Interviewer: The target is the serine/threonine-protein kinase CtkA from Bacillota: MIDFTGCKVLVNSYEGADFKRKIIYDGDVYMLKFGQKLESDEHKPLQASYTSTPVSEYLGSHIYALAGLPTQHTVMGTYDGRSVVACRDFIESRPDAENVTLVEFKKLENSFLGSSTAGGRTPILGNLLGIFSEHDSLEGIREAAEERYWQMFAVDSLIGNFDRHAGNWGYILDKGRNEIIDLAPIYDCGSSLYPALNEAAMADFIKDRDSLVKRVLDFPRAALRIGKNKVAYHEFLLSDVGAKARAVLGGIMRELDFAAIHRLIEDTPCISDVRREFYSQLIDVRREAILEPAYELYREERRHEKAIESPVSLKEEAKNAKEASKAMEQTAPPAERERDGNR

The starting design is a 92-residue minibinder: SEERKEKIRRALNHMTVMIILIEYMPKVKLGVRIFISFAKRLLGPENLDIIKKYAKKIAELLEKKEKASGEEKKKIEKEIKEAQKEFGKELS

The predicted pose of the binder on its target:
Amino acid sequence: MIDFTGCKVLVNSYEGADFKRKIIYDGDVYMLKFGQKLESDEHKPLQASYTSTPVSEYLGSHIYALAGLPTQHTVMGTYDGRSVVACRDFIESRPDAENVTLVEFKKLENSFLGSSTAGGRTPILGNLLGIFSEHDSLEGIREAAEERYWQMFAVDSLIGNFDRHAGNWGYILDKGRNEIIDLAPIYDCGSSLYPALNEAAMADFIKDRDSLVKRVLDFPRAALRIGKNKVAYHEFLLSDVGAKARAVLGGIMRELDFAAIHRLIEDTPCISDVRREFYSQLIDVRREAILEPAYELYREERRHEKAIESPVSLKEEAKNAKEASKAMEQTAPPAERERDGNR
Amino acid sequence: SEERKEKIRRALNHMTVMIILIEYMPKVKLGVRIFISFAKRLLGPENLDIIKKYAKKIAELLEKKEKASGEEKKKIEKEIKEAQKEFGKELS
């Protein structure tokens, strides 16, 4: 495990309760994110520790990478004896770093709505889809931008991210051309894998799998609204309005290697056996309760579509029409118009 | 036969998860449809009659449970667990 103590410090900052430190390590700029140990007594009355926030960022980002998505590089380590996650700056690491910047989705939302407050912090589905289809800055990448959002939704449904708000993804802007030139890599996974749970609670869930199933279906909700309400991951992924998200999830599920996710958890340094076992069970339960039902529904929908369009199905319709013609009664039963969803 | 035992365990686990999912999203018909599709794919079409038999039994019990309270609800929950056990035995 890497000790970042003694690395050159560029900037110290606070975002909410989190202290952050920008450093140079091995020639690259990293942001160190610290767990909130004893400040938790003042910050979160019911949470015992926030030391799991660095682990959540680490595991969340590496699970995104295992899902095949471009993702900010993260490394577990220590600084002055405290656990940290080092998040590599993906702008500064670019060969064209001086010519580009990150543009968060929130900025596009603000310009599209003509108001910094109309959309709120958590995206509303209608506005989100309108921005992907119509925002001038996304010309040439509209389909990729929307697909990336549903990819994030799918992976966030696995890791239980509760804070993928409009500032937590974005795009690479070429400053000289004032043009978006790429999707940003995935970043900000720290609100994943139940970072507020203490190890006593984790042990209780390990002992009672049904209680863990209930927990994952109860919390968290996605950072996506229909009307005023955030959607539950399982409800949205099984809904008609969630059909595109379900299809994108299907693509991810086809390729995702869950054994590799379990090996990642097993190999994660400096976490307790209880925490390691909890994360392994959590991934299995979220997979089984949220992703697999949606994937199975997607597969069922695909089989139905293929049956309608299959050459065998067309052969059957041609055969039925031919047999109706052979019956050759002027009042012979009309060839039925076979359409899915028609009686 | 270790492969078949594992498939039966996975089918039973999926049934349990679906029973709980229906409590959080009370769409019994959708949940049962998803379960039948999953179990058929996992266990093969030769088990479809057994799968549908127990899916129907569980669906009826879940609909009764939705209307029940107190001791009646607990009795139905016990019947659901017994049906799950019978499903596993019949697949064996």

Where do they meet?

Designer: At a mostly helical site, where the target's nonpolar Val213, Leu217, Leu238, Ala289 and Pro293 lie among charged residues, including Glu288, Glu292, Glu296 and Glu300. The binder presents its first two helices and the loop between them. All structures and binding effects here are computed predictions, not experimental measurements.

Interviewer: What happens in the first trial, Leu30 to Phe?

Designer: Leu30, on the binder's second helix, grazes the target's Leu238 and Leu297. The swap scores below the starting design, which remains the incumbent, the best so far. Phe rests more fully against both leucines, but binder Phe38 loses a backbone hydrogen bond to target Glu296. The larger ring may unsettle the helix's fit.

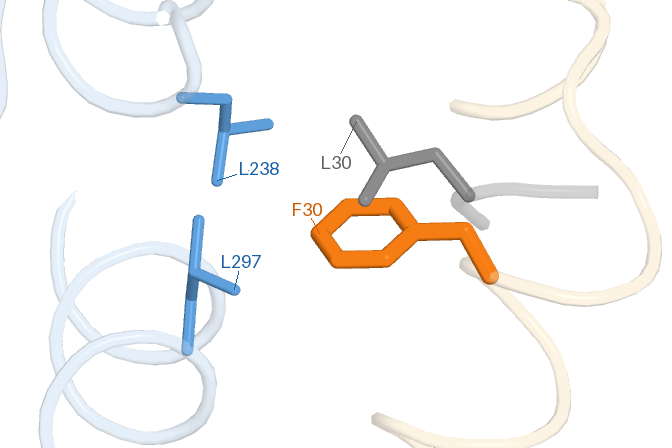
Leu30 (gray) to Phe (orange), with target Leu238 and Leu297 in blue. Here and below, any dashes link polar atoms that lie close in one sampled model; a bond that most other predictions lack is treated as absent in the text.

Interviewer: And Ile20 to Gln, on the first helix?

Designer: Ile20 lies against the target's Asp210, Val213 and Lys214. Gln is predicted to diminish binding sharply. No reliable bound arrangement emerges, so I can only infer that a polar amide is a poor cover for the valine and the lysine's carbon chain.

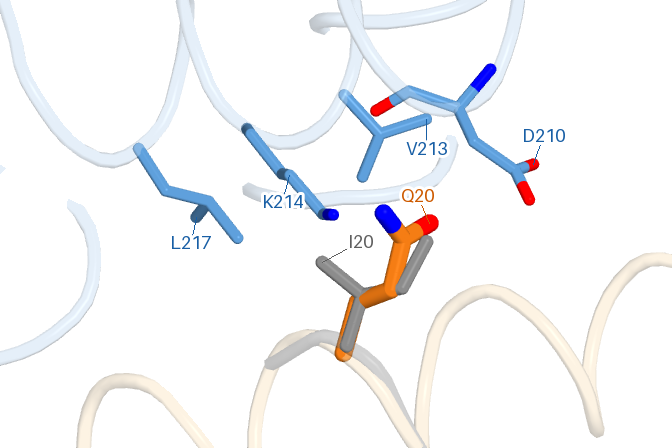
Ile20 to Gln, overlaid on the earlier pose, with target Asp210, Val213, Lys214 and Leu217.

Interviewer: What about reversing a charge, Arg41 to Glu?

Designer: Arg41, on the second helix, forms a salt bridge with target Glu296 while leaning on the like-charged Arg299. This swap probably scores below the incumbent. Glu only brushes Arg299, and the salt bridge is gone, which may outweigh any relief from repulsion.

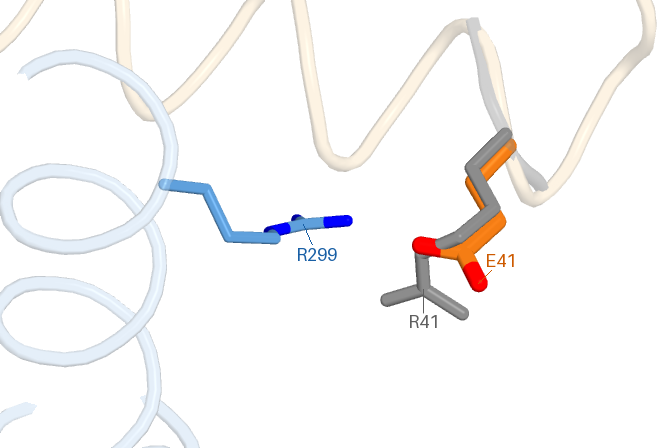
Arg41 to Glu beside target Arg299, with the old binder overlaid on the new pose.

Interviewer: How does Ser37 to His fare?

Designer: Ser37, a turn earlier, nestles against target Glu296 and hydrogen-bonds to it and to Arg303. His scores far below the incumbent. It merely skims Glu296, Glu300 and Arg303, and the serine's hydrogen bonds vanish, along with the backbone bond from binder Phe38. The ring seems too bulky for such a close approach.

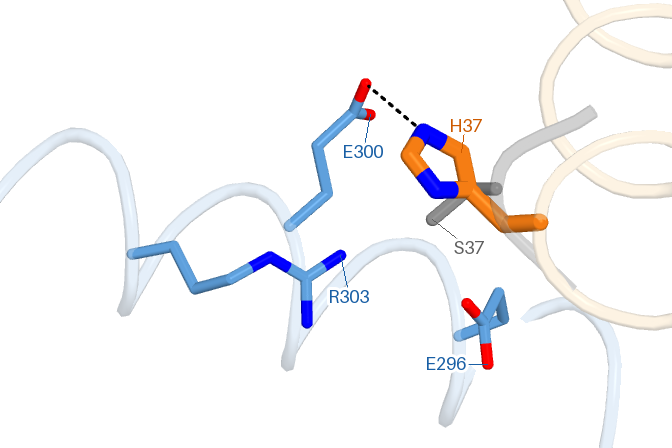
Ser37 to His, with target Glu296, Glu300 and Arg303.

Interviewer: What does Tyr24 to Ile do?

Designer: Tyr24 ends the first helix, touching the target's Lys214, Leu217 and Asp218. The swap is predicted to boost binding, and this design becomes the incumbent. Ile keeps Leu217 and reaches His234. Farther away, binder Arg10 gains a salt bridge to target Glu292, and binder Asn13 settles against target Arg209 and Glu288, though the binder's Ile20, Leu21 and Met25 give up some contact. The smaller side chain may let the helix seat differently.

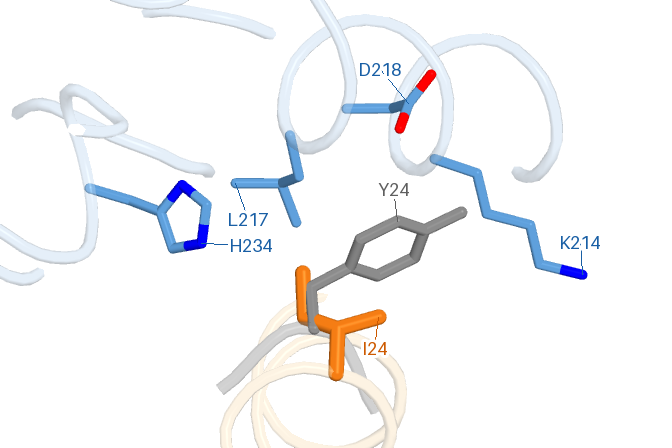
Tyr24 to Ile, with target Lys214, Leu217, Asp218 and His234.

Interviewer: With Ile24 carried forward, what about Arg10 to Tyr?

Designer: In the incumbent, this first-helix arginine pairs with the target's Glu288 and Glu292, close to the positive Arg287. Predicted binding diminishes. Tyr touches Glu288 and hydrogen-bonds to Glu292, but the salt bridges go, as does binder Asn13's hydrogen bond to Glu288. These acids appear to prefer a positive partner.

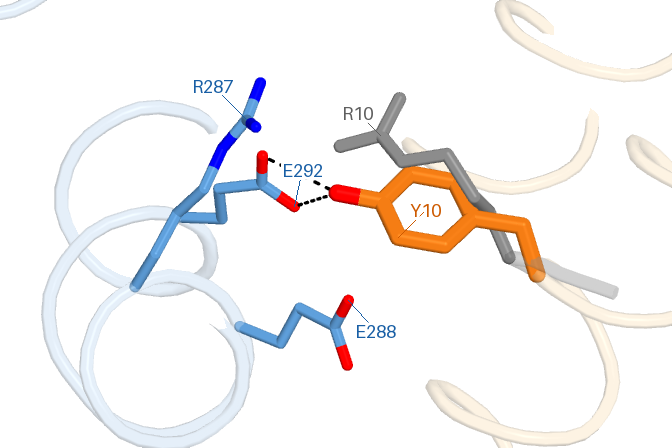
Arg10 to Tyr, with target Arg287, Glu288 and Glu292.

Interviewer: And Thr16 to Ser?

Designer: Thr16, also on the first helix, makes only glancing contact with target Asp210. The trial scores about level with the incumbent, so Thr stays. Ser touches Asp210 just as lightly, suggesting that threonine's extra methyl group matters little here.

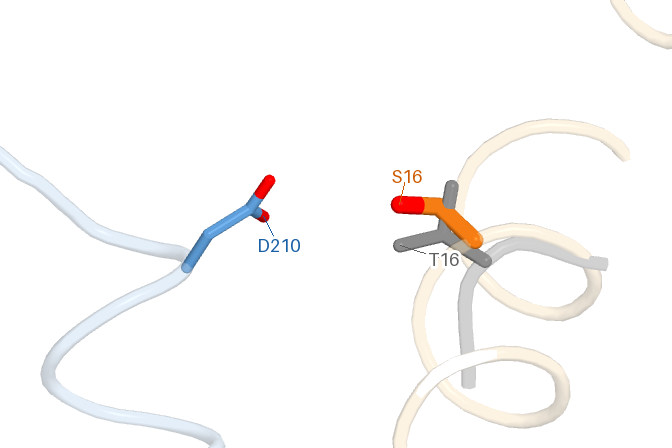
Thr16 to Ser near target Asp210, with the old binder overlaid on the new pose.

Interviewer: What comes of Ile24 to Arg?

Designer: Ile24 sits against target Leu217 and His234. Predicted binding is essentially unchanged, and Ile is kept. Arg stretches along Lys214 and Leu217, forms a salt bridge with Asp218 and makes a backbone hydrogen bond with His234. Both Ile and Arg engage His234, unlike Tyr, which may be why such different side chains do similarly well.

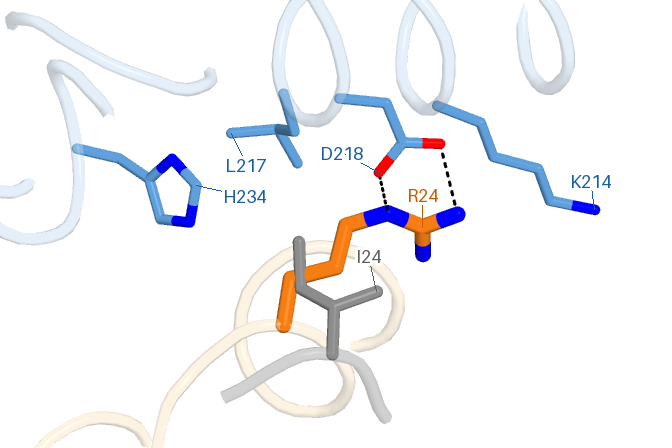
Ile24 to Arg, with target Lys214, Leu217, Asp218 and His234.

Interviewer: How about Asn13 to Asp?

Designer: Asn13, on the first helix, touches target Arg209 and Glu288, hydrogen-bonding to the latter. Asp scores far below the incumbent. It gains a salt bridge with Arg209 but loses the hold on Glu288. The likely cause is that Asp lacks the amide's hydrogen-bond donor and brings negative charge near a glutamate.

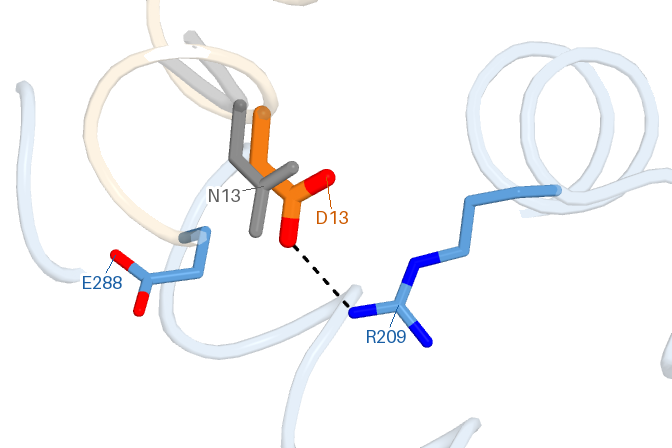
Asn13 to Asp, with target Arg209 and Glu288.

Interviewer: And Arg41 to His?

Designer: Arg41 still pairs with target Glu296 and lies against Arg299. This swap is predicted to diminish binding greatly. His hydrogen-bonds to Arg299 but, like Glu, forfeits the salt bridge, which points to that bridge's value. The contacts don't explain why the drop is more pronounced with His.

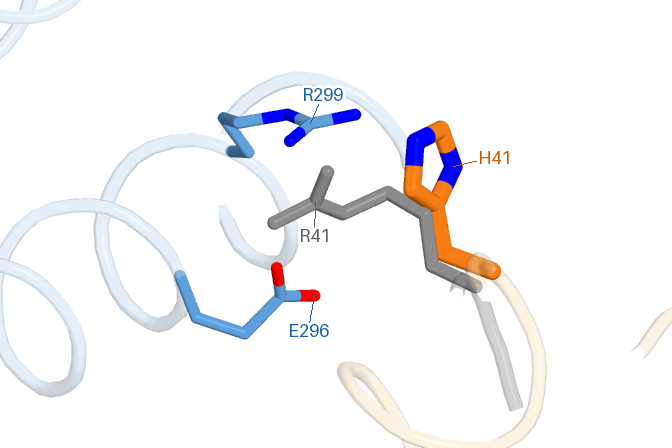
Arg41 to His, with target Glu296 and Arg299.

Interviewer: What happens with Leu30 to Glu?

Designer: Leu30 has its light contact with target Leu238 and Leu297. The variant scores far below the incumbent. The binder shifts position, leaving the new glutamate near the target's like-charged Glu336. A charge probably sits badly beside the leucines; together with the Phe result, this suggests a spot for a medium-sized nonpolar residue.

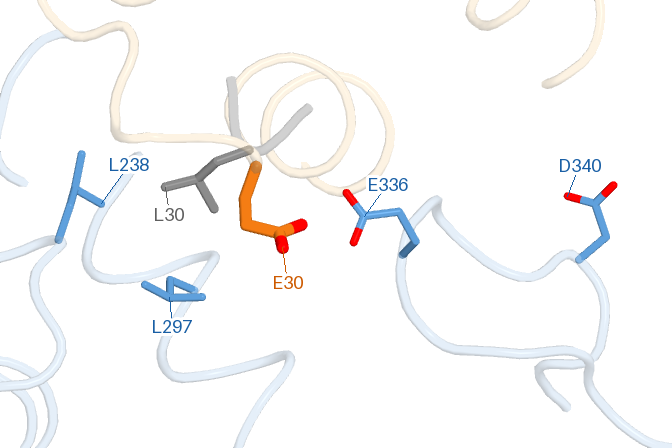
Leu30 to Glu, with target Leu238, Leu297, Glu336 and Asp340.

Interviewer: What about Ile34 to His?

Designer: Ile34, on the second helix, covers target Pro293 and Glu296. Predicted binding diminishes steeply. The variant cannot be placed with confidence, so its contacts are unknown. A polar ring presumably cannot reproduce isoleucine's hydrophobic fit against the proline.

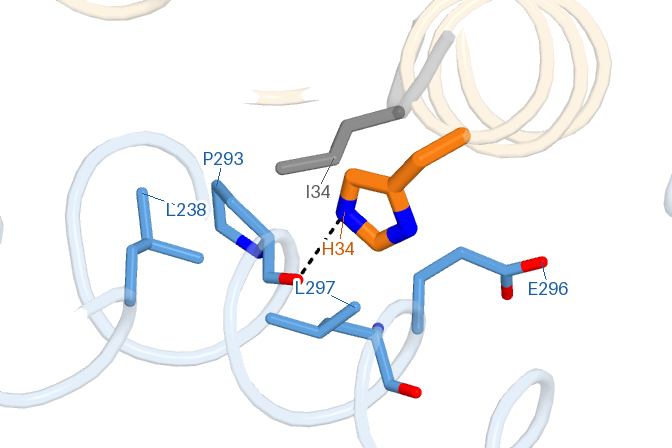
Ile34 to His, with target Leu238, Pro293, Glu296 and Leu297.

Interviewer: How does Ser37 to Glu compare?

Designer: Ser37 has its hydrogen bonds to target Glu296 and Arg303. Glu scores below the incumbent. It forms a salt bridge with Arg303 but presses against the negative Glu296, and binder Phe38 again loses its backbone bond. Both larger replacements disturb that bond, so small size seems important, though the salt bridge may soften the cost relative to His.

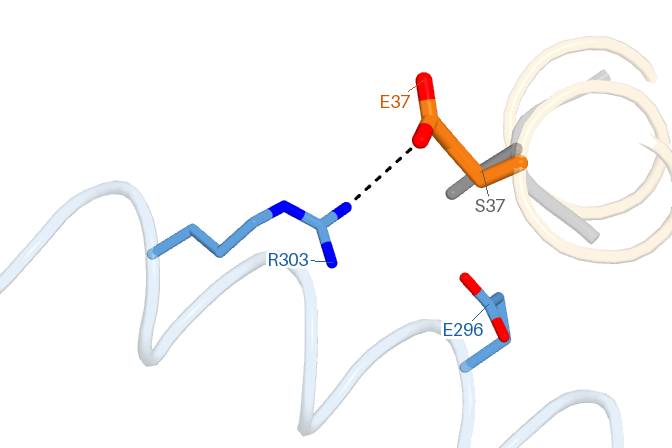
Ser37 to Glu, with target Glu296 and Arg303.

Interviewer: And Gly31 to Leu?

Designer: Gly31, on the second helix, has no consistent contact with the target. Leu scores far above the incumbent and is kept. It only grazes target Leu238, but the binder shifts, and its loop residue Met25 now rests against target His234 and Leu238. Leucine favors helices more than glycine does, so it may steady this one and help position the loop. Its own slight contact hardly explains the gain.

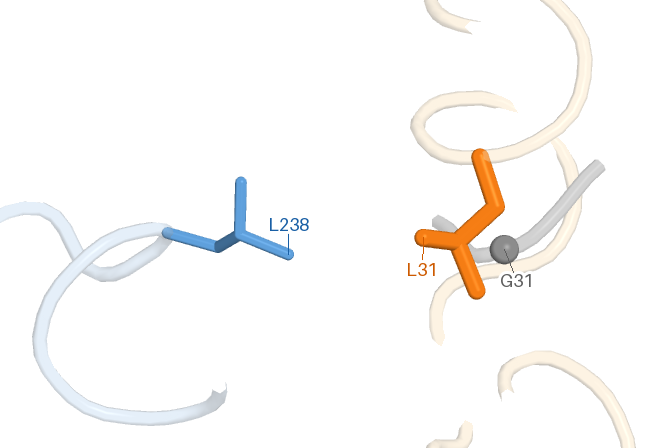
Gly31 to Leu, with target Leu238.

Interviewer: Which design is best overall?

Designer: The one carrying Tyr24 to Ile and Gly31 to Leu. It scores far above the start and has a confidently predicted interface: SEERKEKIRRALNHMTVMIILIEIMPKVKLLVRIFISFAKRLLGPENLDIIKKYAKKIAELLEKKEKASGEEKKKIEKEIKEAQKEFGKELS

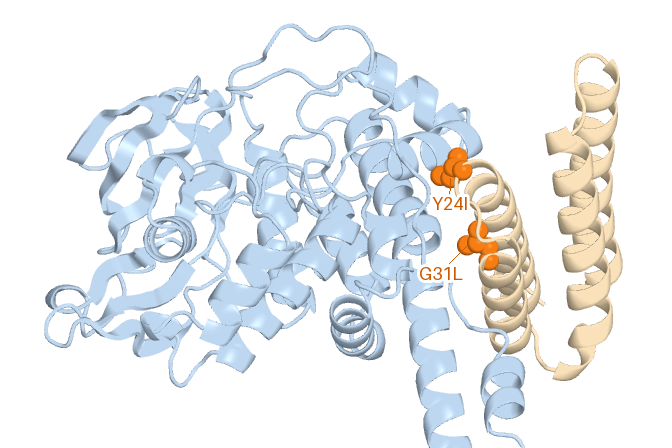
The final complex, with the target pale blue, the binder pale orange, and the binder's Ile24 and Leu31 side chains as orange spheres.

Interviewer: So what does this target want from a binder?

Designer: The predictions favor a nonpolar center with well-matched polar edges. At the center, binder Ile20 covers target Val213, and binder Ile34 covers target Pro293, alongside the binder's Val17, Leu21, Met25 and Phe38, which no trial varies. Binder position 24 takes Ile or Arg, both reaching target Leu217 and His234, and Leu is the best residue tried at 30 and 31.

At the edges, they favor arginines at binder positions 10 and 41 for target Glu292 and Glu296, a neutral hydrogen-bond donor at 13 for Glu288, and a small hydroxyl side chain at 37 for Glu296 and Arg303. They disfavor polar replacements at 20 and 34, extra bulk at 30 and 37, and acids at 13, 30, 37 and probably 41, even where an acid gains a salt bridge of its own.